The surface this nanobody covers combines beta strand, neighbouring loops and parts of several helices, with a mix of hydrophobic, polar and charged side chains. It belongs to a STAS/SEC14 domain-containing protein from Hymenobacter. All structures and binding effects described here are computed, not measured.

Target: MLLSATQFSTGGTCAIHYEESAQWLHATWSGWIGHEEALQGAAGYLDQVEAHPSAFLLNNNLALRGPWFNSVDWLRHAWLPQAQRLGLRYIAHVVQADKGSDILSLTQAERMNGLLELQLFHDLAEAQDWLRSCQQQPSTPSGAASLTCRQDS

Starting nanobody: QVQLVESGGGLVQAGGSLKVSCAASGRTFSTAIMAWFRQAPGKEREFVSGINRDGDTFYADSVKGRFTISRDNTKNTVSLQMDSLKPEDTAVYYCAAIEMRYLSPSYIRPKFYWGQGTQVTVSS

Folding the sequences together gives this model.
Amino acid sequence: MLLSATQFSTGGTCAIHYEESAQWLHATWSGWIGHEEALQGAAGYLDQVEAHPSAFLLNNNLALRGPWFNSVDWLRHAWLPQAQRLGLRYIAHVVQADKGSDILSLTQAERMNGLLELQLFHDLAEAQDWLRSCQQQPSTPSGAASLTCRQDS
Amino acid sequence: QVQLVESGGGLVQAGGSLKVSCAASGRTFSTAIMAWFRQAPGKEREFVSGINRDGDTFYADSVKGRFTISRDNTKNTVSLQMDSLKPEDTAVYYCAAIEMRYLSPSYIRPKFYWGQGTQVTVSS
């Protein structure tokens, strides 16, 4: 279900879907996104998760161009506390690891480690599988792969 | 086991130019993303510029067109040429190497290696 779609004057877009069968929000960034556009899209997520709660966010940067955020300062000190109060606990970041726009995603993973569960992927299907494993939290022991979700860290 | 050493910082007048360099020792970083970050007093470290193994370059909006990153794999160095410097560019500049650690074919745990930093001061 499409919750919001923002088309920026720069030509870039941020679309937020609620994935009903998967029970997570899916943010898709496309085209040129600079810092101001990134702020608008991230604030838009806060509005959507308030109306459609989920502990799980799939953030999809595969079609992202441009620098996105120019630092993690606002995300760490303003956005994240609000998102956590609204129930966010797990983020799968799908990144283009060899692109400049994704260097900040790599920095976010380093800086946010231990604040919530954030994991980087460059394949959408593996990101989705990880989020599903997080939803199925271990109530029975599993011999599962190295991608087993952790609740805290 | 891995060391990054920055050099070339200093004091420069606004509008001037400066080049900072980073020498890597220990393991080869020819496959790592090499990057420059900076940290002004009271602020968090922010991305400045990066260069991947294929030579593709990336720049923060605030420095695009003024700064040029380059790498020399034979000397195992990365450099940042900074032109048209502004007082806002005053910061400690850190060299970083970002090793992509894969736990599965696409599950990424990046590992950052950091230099000690070099001070760049731009006076008005």

Numbering runs sequentially along each chain, without an antibody scheme, and residues belong to the nanobody unless marked as the target's. Each step alters the reference, meaning the best design so far, and is compared with it.

Q: F112 in CDR3 rests against target L106, T107 and E110. What does F112G do?

A: It gives a poorer predicted binder, so F112 stays. The variant cannot be placed on the target with confidence. Glycine removes the ring and loosens the backbone, and either could be responsible.

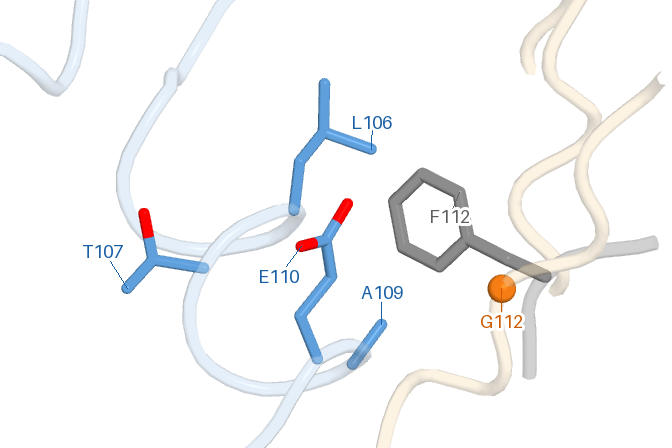
F112G beside target L106, T107 and E110, with the old side chain in gray, the new in orange and target residues in blue. The close-ups each come from a single predicted structure, whose polar contacts are dashed; the text goes by what most predictions agree on, which may be fewer bonds.

Q: Y107 in CDR3 hydrogen-bonds to target Q119 and touches target F121 and L147. How does Y107H fare?

A: The variant is a better predicted binder and becomes the reference. Histidine keeps the interactions with target Q119 and F121 but leaves target L147, while I33 and N52 settle against target D98. The smaller ring may let the nanobody sit more snugly.

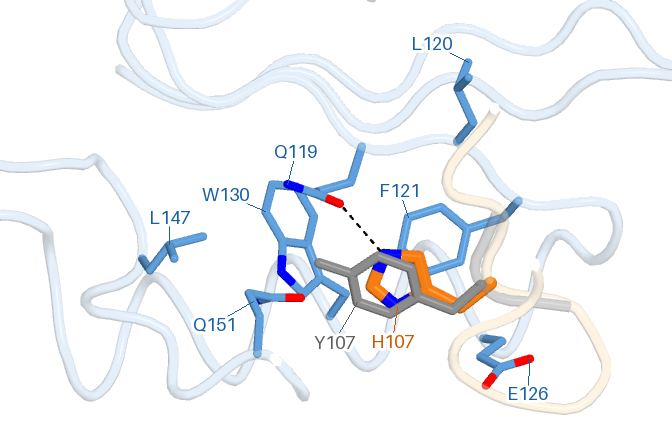
Y107H near target Q119, F121 and L147.

Q: What if F112W puts a larger ring where F112 meets target L106, T107 and E110?

A: Predicted binding is about the same, and the reference stands. Tryptophan touches the same residues, so its extra area seems to find no use.

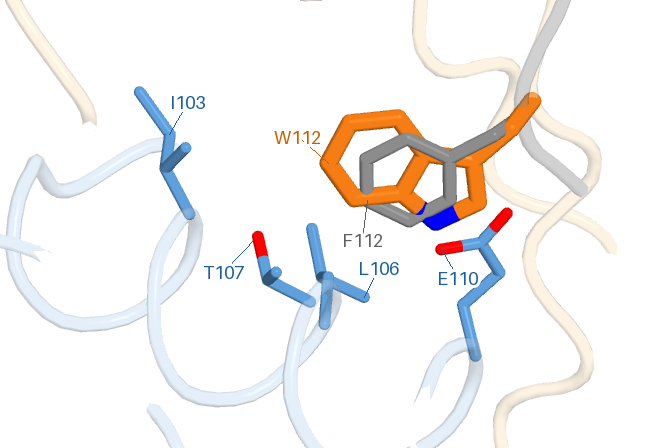
F112W beside target L106, T107 and E110.

Q: Y102 in CDR3 lies against target H122. What comes of Y102I?

A: The result is a far poorer predicted binder, and Y102 is kept. No reliable pose emerges, but a branched aliphatic group may be a bad replacement for a flat ring against histidine.

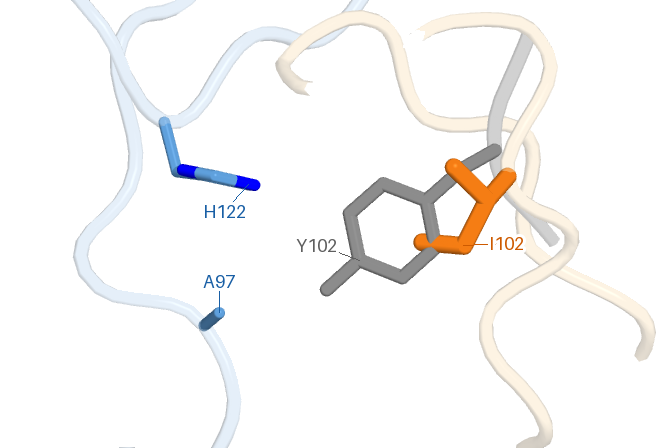
Y102I near target A97 and H122.

Q: I108 in CDR3 forms a backbone-to-backbone hydrogen bond with target L120 and nestles against target L120, F121 and H122. Does I108L change things?

A: It is a comparable predicted binder and is not adopted. Leucine loses touch with target F121 but preserves the backbone bond, which may matter more than the exact side-chain shape.

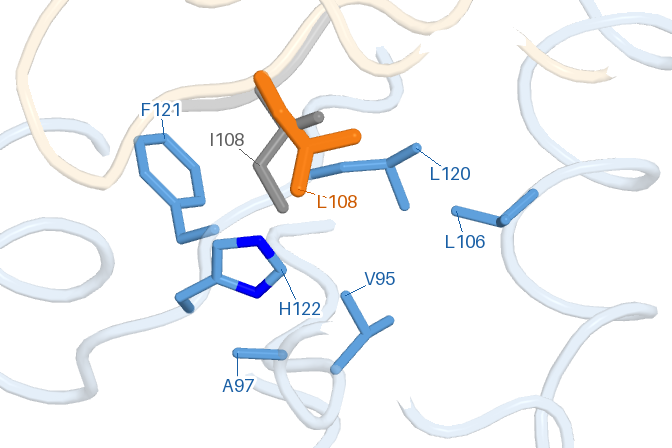
I108L with target L120, F121 and H122.

Q: I33 in CDR1 contacts target D98 and I103. What is the effect of I33H?

A: The prediction hardly moves, so I33 remains. Histidine touches only target I103. N52 and F58 lose contacts with target D98 and K99, perhaps offset by F37 meeting target T107 and E44 forming a salt bridge with target R76.

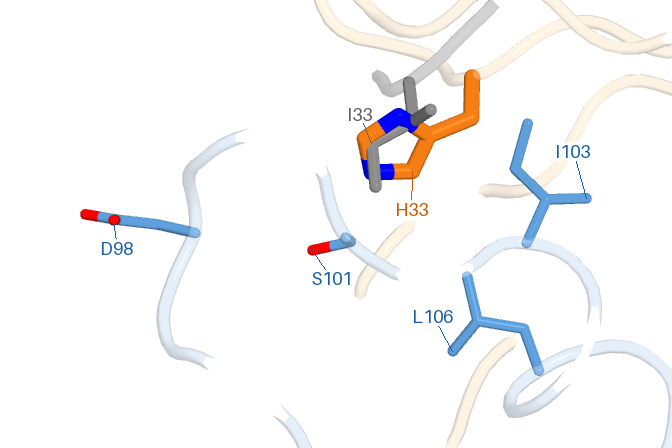
I33H near target D98, S101 and I103.

Q: L103 in CDR3 leans on target D152, near the chain's end. How about L103R?

A: This is neither a better nor a poorer predicted binder, and leucine stays. Arginine only grazes target D152 and S153. Chain ends are often mobile, which may be why the opposite charges yield no salt bridge.

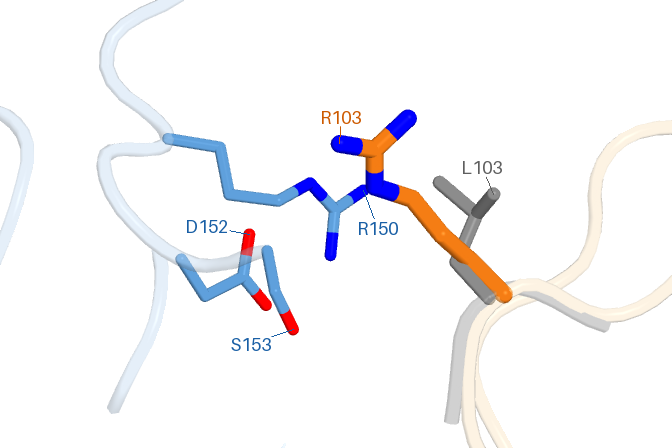
L103R beside target D152 and S153.

Q: N52 in CDR2 hydrogen-bonds to the backbone of target D98, while I108 lies along target L120 to H122. What does N52K/I108V bring?

A: Predicted binding stays level, and the pair is set aside. Lysine loses the hydrogen bond and merely brushes target D98. Valine contacts only target L120, with its backbone bond intact, and the bonds around S106 rearrange. The effects of the substitutions cannot be separated.

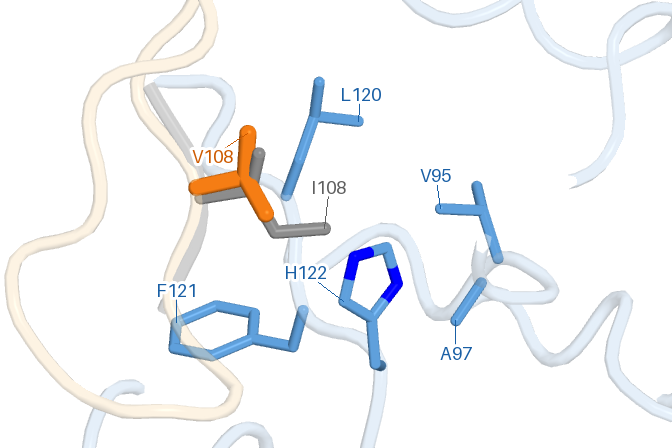
I108V near target L120, F121 and H122.

Q: I108 pairs its backbone with that of target L120. What happens with I108P?

A: The design is a poorer predicted binder and is dropped. Proline still touches target L120, F121 and H122, but it has no amide hydrogen to donate, and the backbone bond disappears. That is the likely cause, since leucine and valine both retain the bond. Some contacts with target D98 and K99 also go.

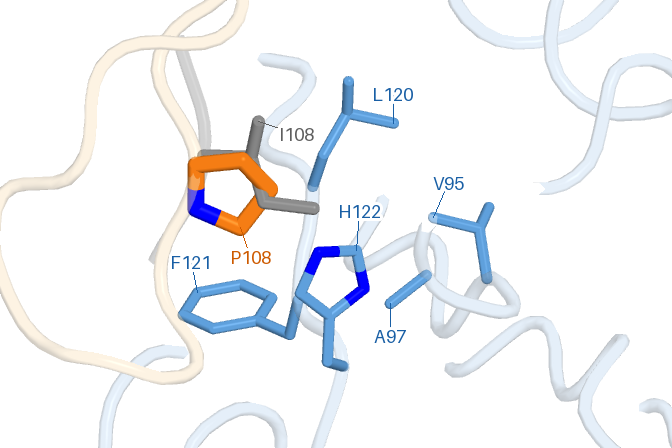
I108P with target L120, F121 and H122.

Q: M100 in CDR3 touches target A97 and L106, and I108 sits against target L120 to H122. How does M100W/I108V do?

A: A better predicted binder results, and both substitutions enter the reference. Tryptophan spreads over target V95, A97, I103 and H122 and hydrogen-bonds to the backbone of target A97. Valine maintains isoleucine's contacts. The broad indole ring is a plausible source of the gain, though neither substitution is tested alone.

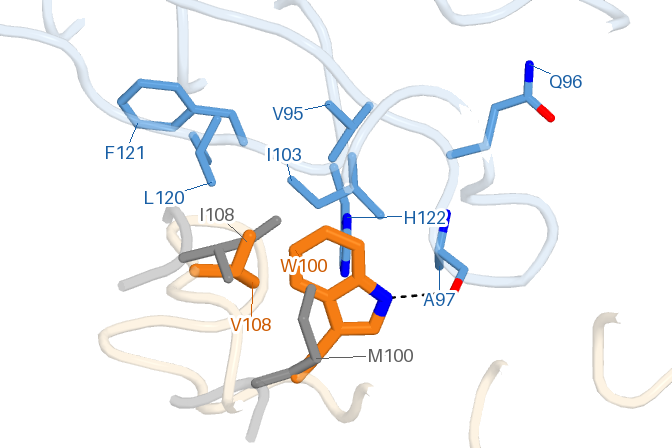
M100W/I108V among target V95, A97, I103, L120 and H122.

Q: In this reference, F112 touches only target T107. What does F112W do here?

A: Once again the two rings are about equal in predicted binding, so phenylalanine stays. Tryptophan likewise reaches only target T107.

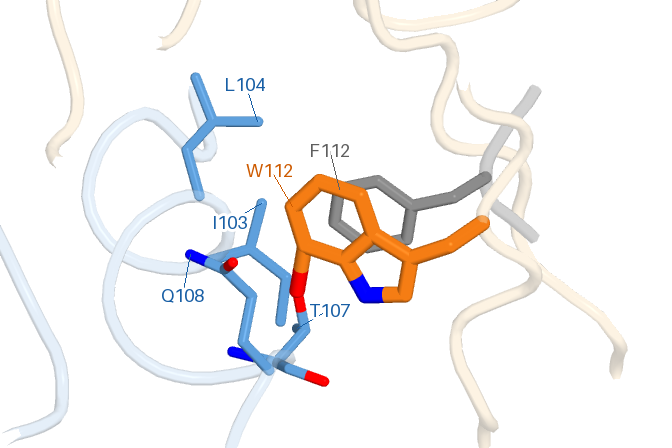
F112W near target L104, T107 and Q108.

Q: F58 in CDR2 rests on target S101. What follows from F58E?

A: Glutamate makes a better predicted binder, which takes over as the reference. It stays against target S101, now with a hydrogen bond, and forms a salt bridge with target K99. A carboxylate appears to suit this polar loop better than a hydrophobic ring.

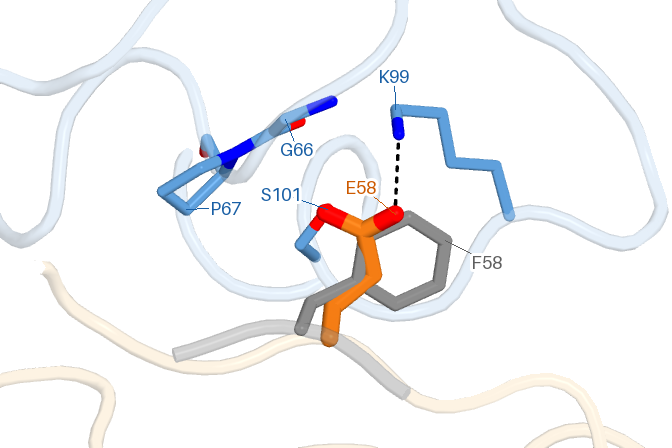
F58E beside target K99 and S101.

Q: W100 covers target V95, A97 and H122, while S106 in CDR3 pairs with the backbone of target H122 and hydrogen-bonds to target D123 and E126. What about W100L/S106G?

A: This is a far poorer predicted binder, and neither substitution is kept. Leucine touches target A97 and L106 without tryptophan's hydrogen bond. Glycine retains the backbone bonds but lacks the hydroxyl that engages the target's acids. Either loss, or both, could explain the drop.

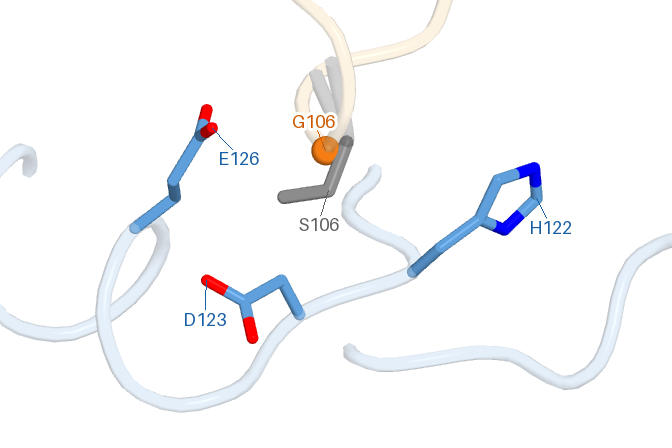
S106G with target H122, D123 and E126.

Q: E58 has a salt bridge to target K99 and a hydrogen bond to target S101. How does E58Y compare?

A: Tyrosine makes a much poorer predicted binder, so E58 remains. The ring touches both residues but bonds to neither, suggesting that contact alone is not enough here.

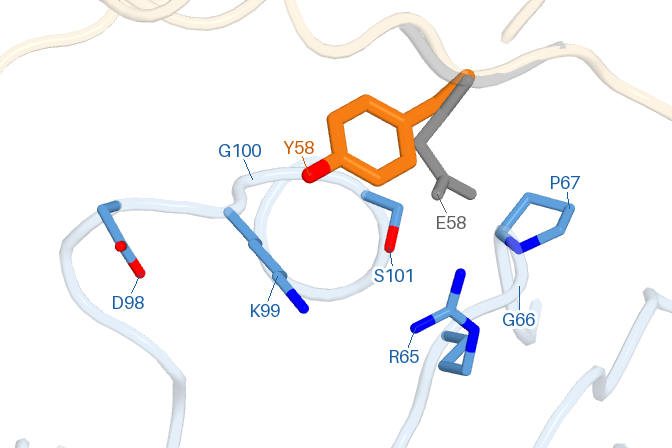
E58Y near target K99, G100 and S101.

Q: A35 in CDR1 has no steady contact with the target. What does A35E do?

A: The variant is a far poorer predicted binder and is discarded. Its placement is uncertain, so contacts offer no explanation. A larger, charged side chain may disturb the nanobody's own packing.

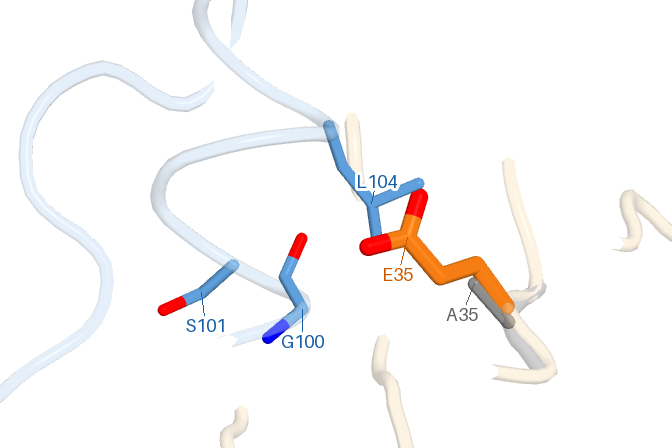
A35E, laid onto the earlier design's pose, near target G100, S101 and L104.

Q: P105 in CDR3 only skims target E126. What is the result of P105R?

A: It is a better predicted binder and the new reference. Arginine forms salt bridges with target D123 and E126. Placing a positive charge at this acidic patch probably accounts for the gain.

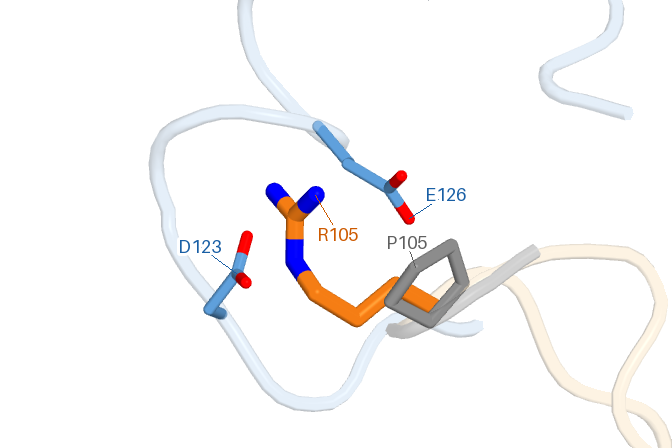
P105R beside target D123 and E126.

Q: With R105 in place, E58 still bonds to target K99 and S101. How does E58Y fare in this setting?

A: Again it gives a far poorer predicted binder, and the reference holds. Tyrosine lies against both residues without the polar bonds, and R105 loses its salt bridge to target D123. The repeat strengthens the case for a carboxylate here.

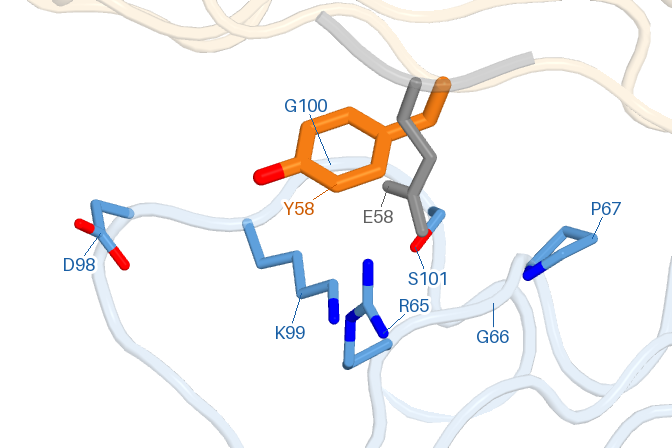
E58Y with target K99, G100 and S101.

Q: E58 engages target K99 and S101, and the S106 hydroxyl bonds to target D123 and E126. What does E58R/S106N produce?

A: A much poorer predicted binder, so both are rejected. Arginine hydrogen-bonds to target S101 and the backbone of target G66, but cannot form a salt bridge with target K99. Asparagine keeps the backbone bonds and the bond to target D123, losing the side-chain bond to target E126. F47 also loses its backbone pairing with target N70. The charge reversal is a likely contributor, but it is not isolated.

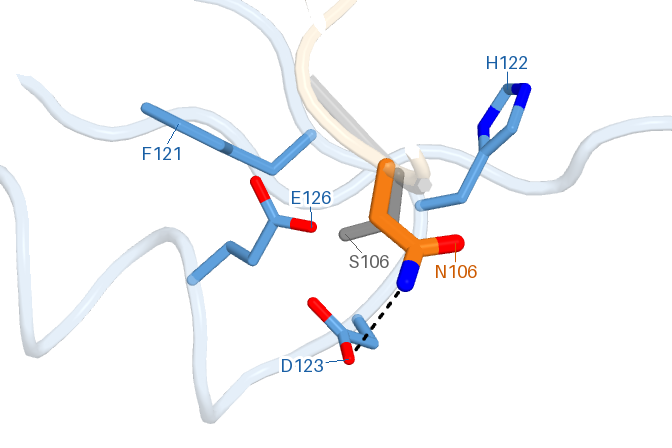
S106N near target H122, D123 and E126.

The best design overall carries F58E/M100W/P105R/Y107H/I108V. It is a far better predicted binder than the starting nanobody, and its interface is modelled with confidence.

Final nanobody: QVQLVESGGGLVQAGGSLKVSCAASGRTFSTAIMAWFRQAPGKEREFVSGINRDGDTEYADSVKGRFTISRDNTKNTVSLQMDSLKPEDTAVYYCAAIEWRYLSRSHVRPKFYWGQGTQVTVSS

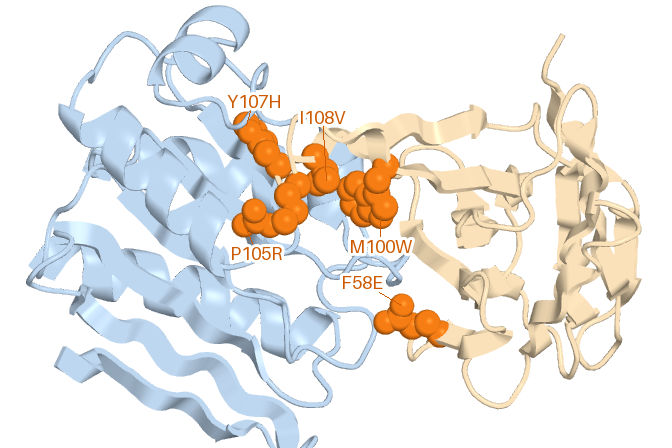
The whole final complex, with the target in pale blue, the nanobody in pale orange and side chains that differ from the start as orange spheres.

For this target, the predictions favor a CDR3 whose backbone pairs with target L120 and H122 through positions 108 and 106. Isoleucine, leucine or valine can serve at 108, and serine at 106 adds hydrogen bonds to target D123 and E126. Around them, the preferred residues are histidine at 107, tyrosine at 102 against target H122, an aromatic ring at 112 and, in combination with V108, tryptophan at 100 over target V95 and A97.

The predictions also favor complementary charges: glutamate at 58 facing target K99 and S101, and arginine at 105 facing target D123 and E126. They argue against proline at 108, glycine at 112, isoleucine at 102, glutamate at 35 and phenylalanine or tyrosine at 58, as well as the pairs W100L/S106G and E58R/S106N.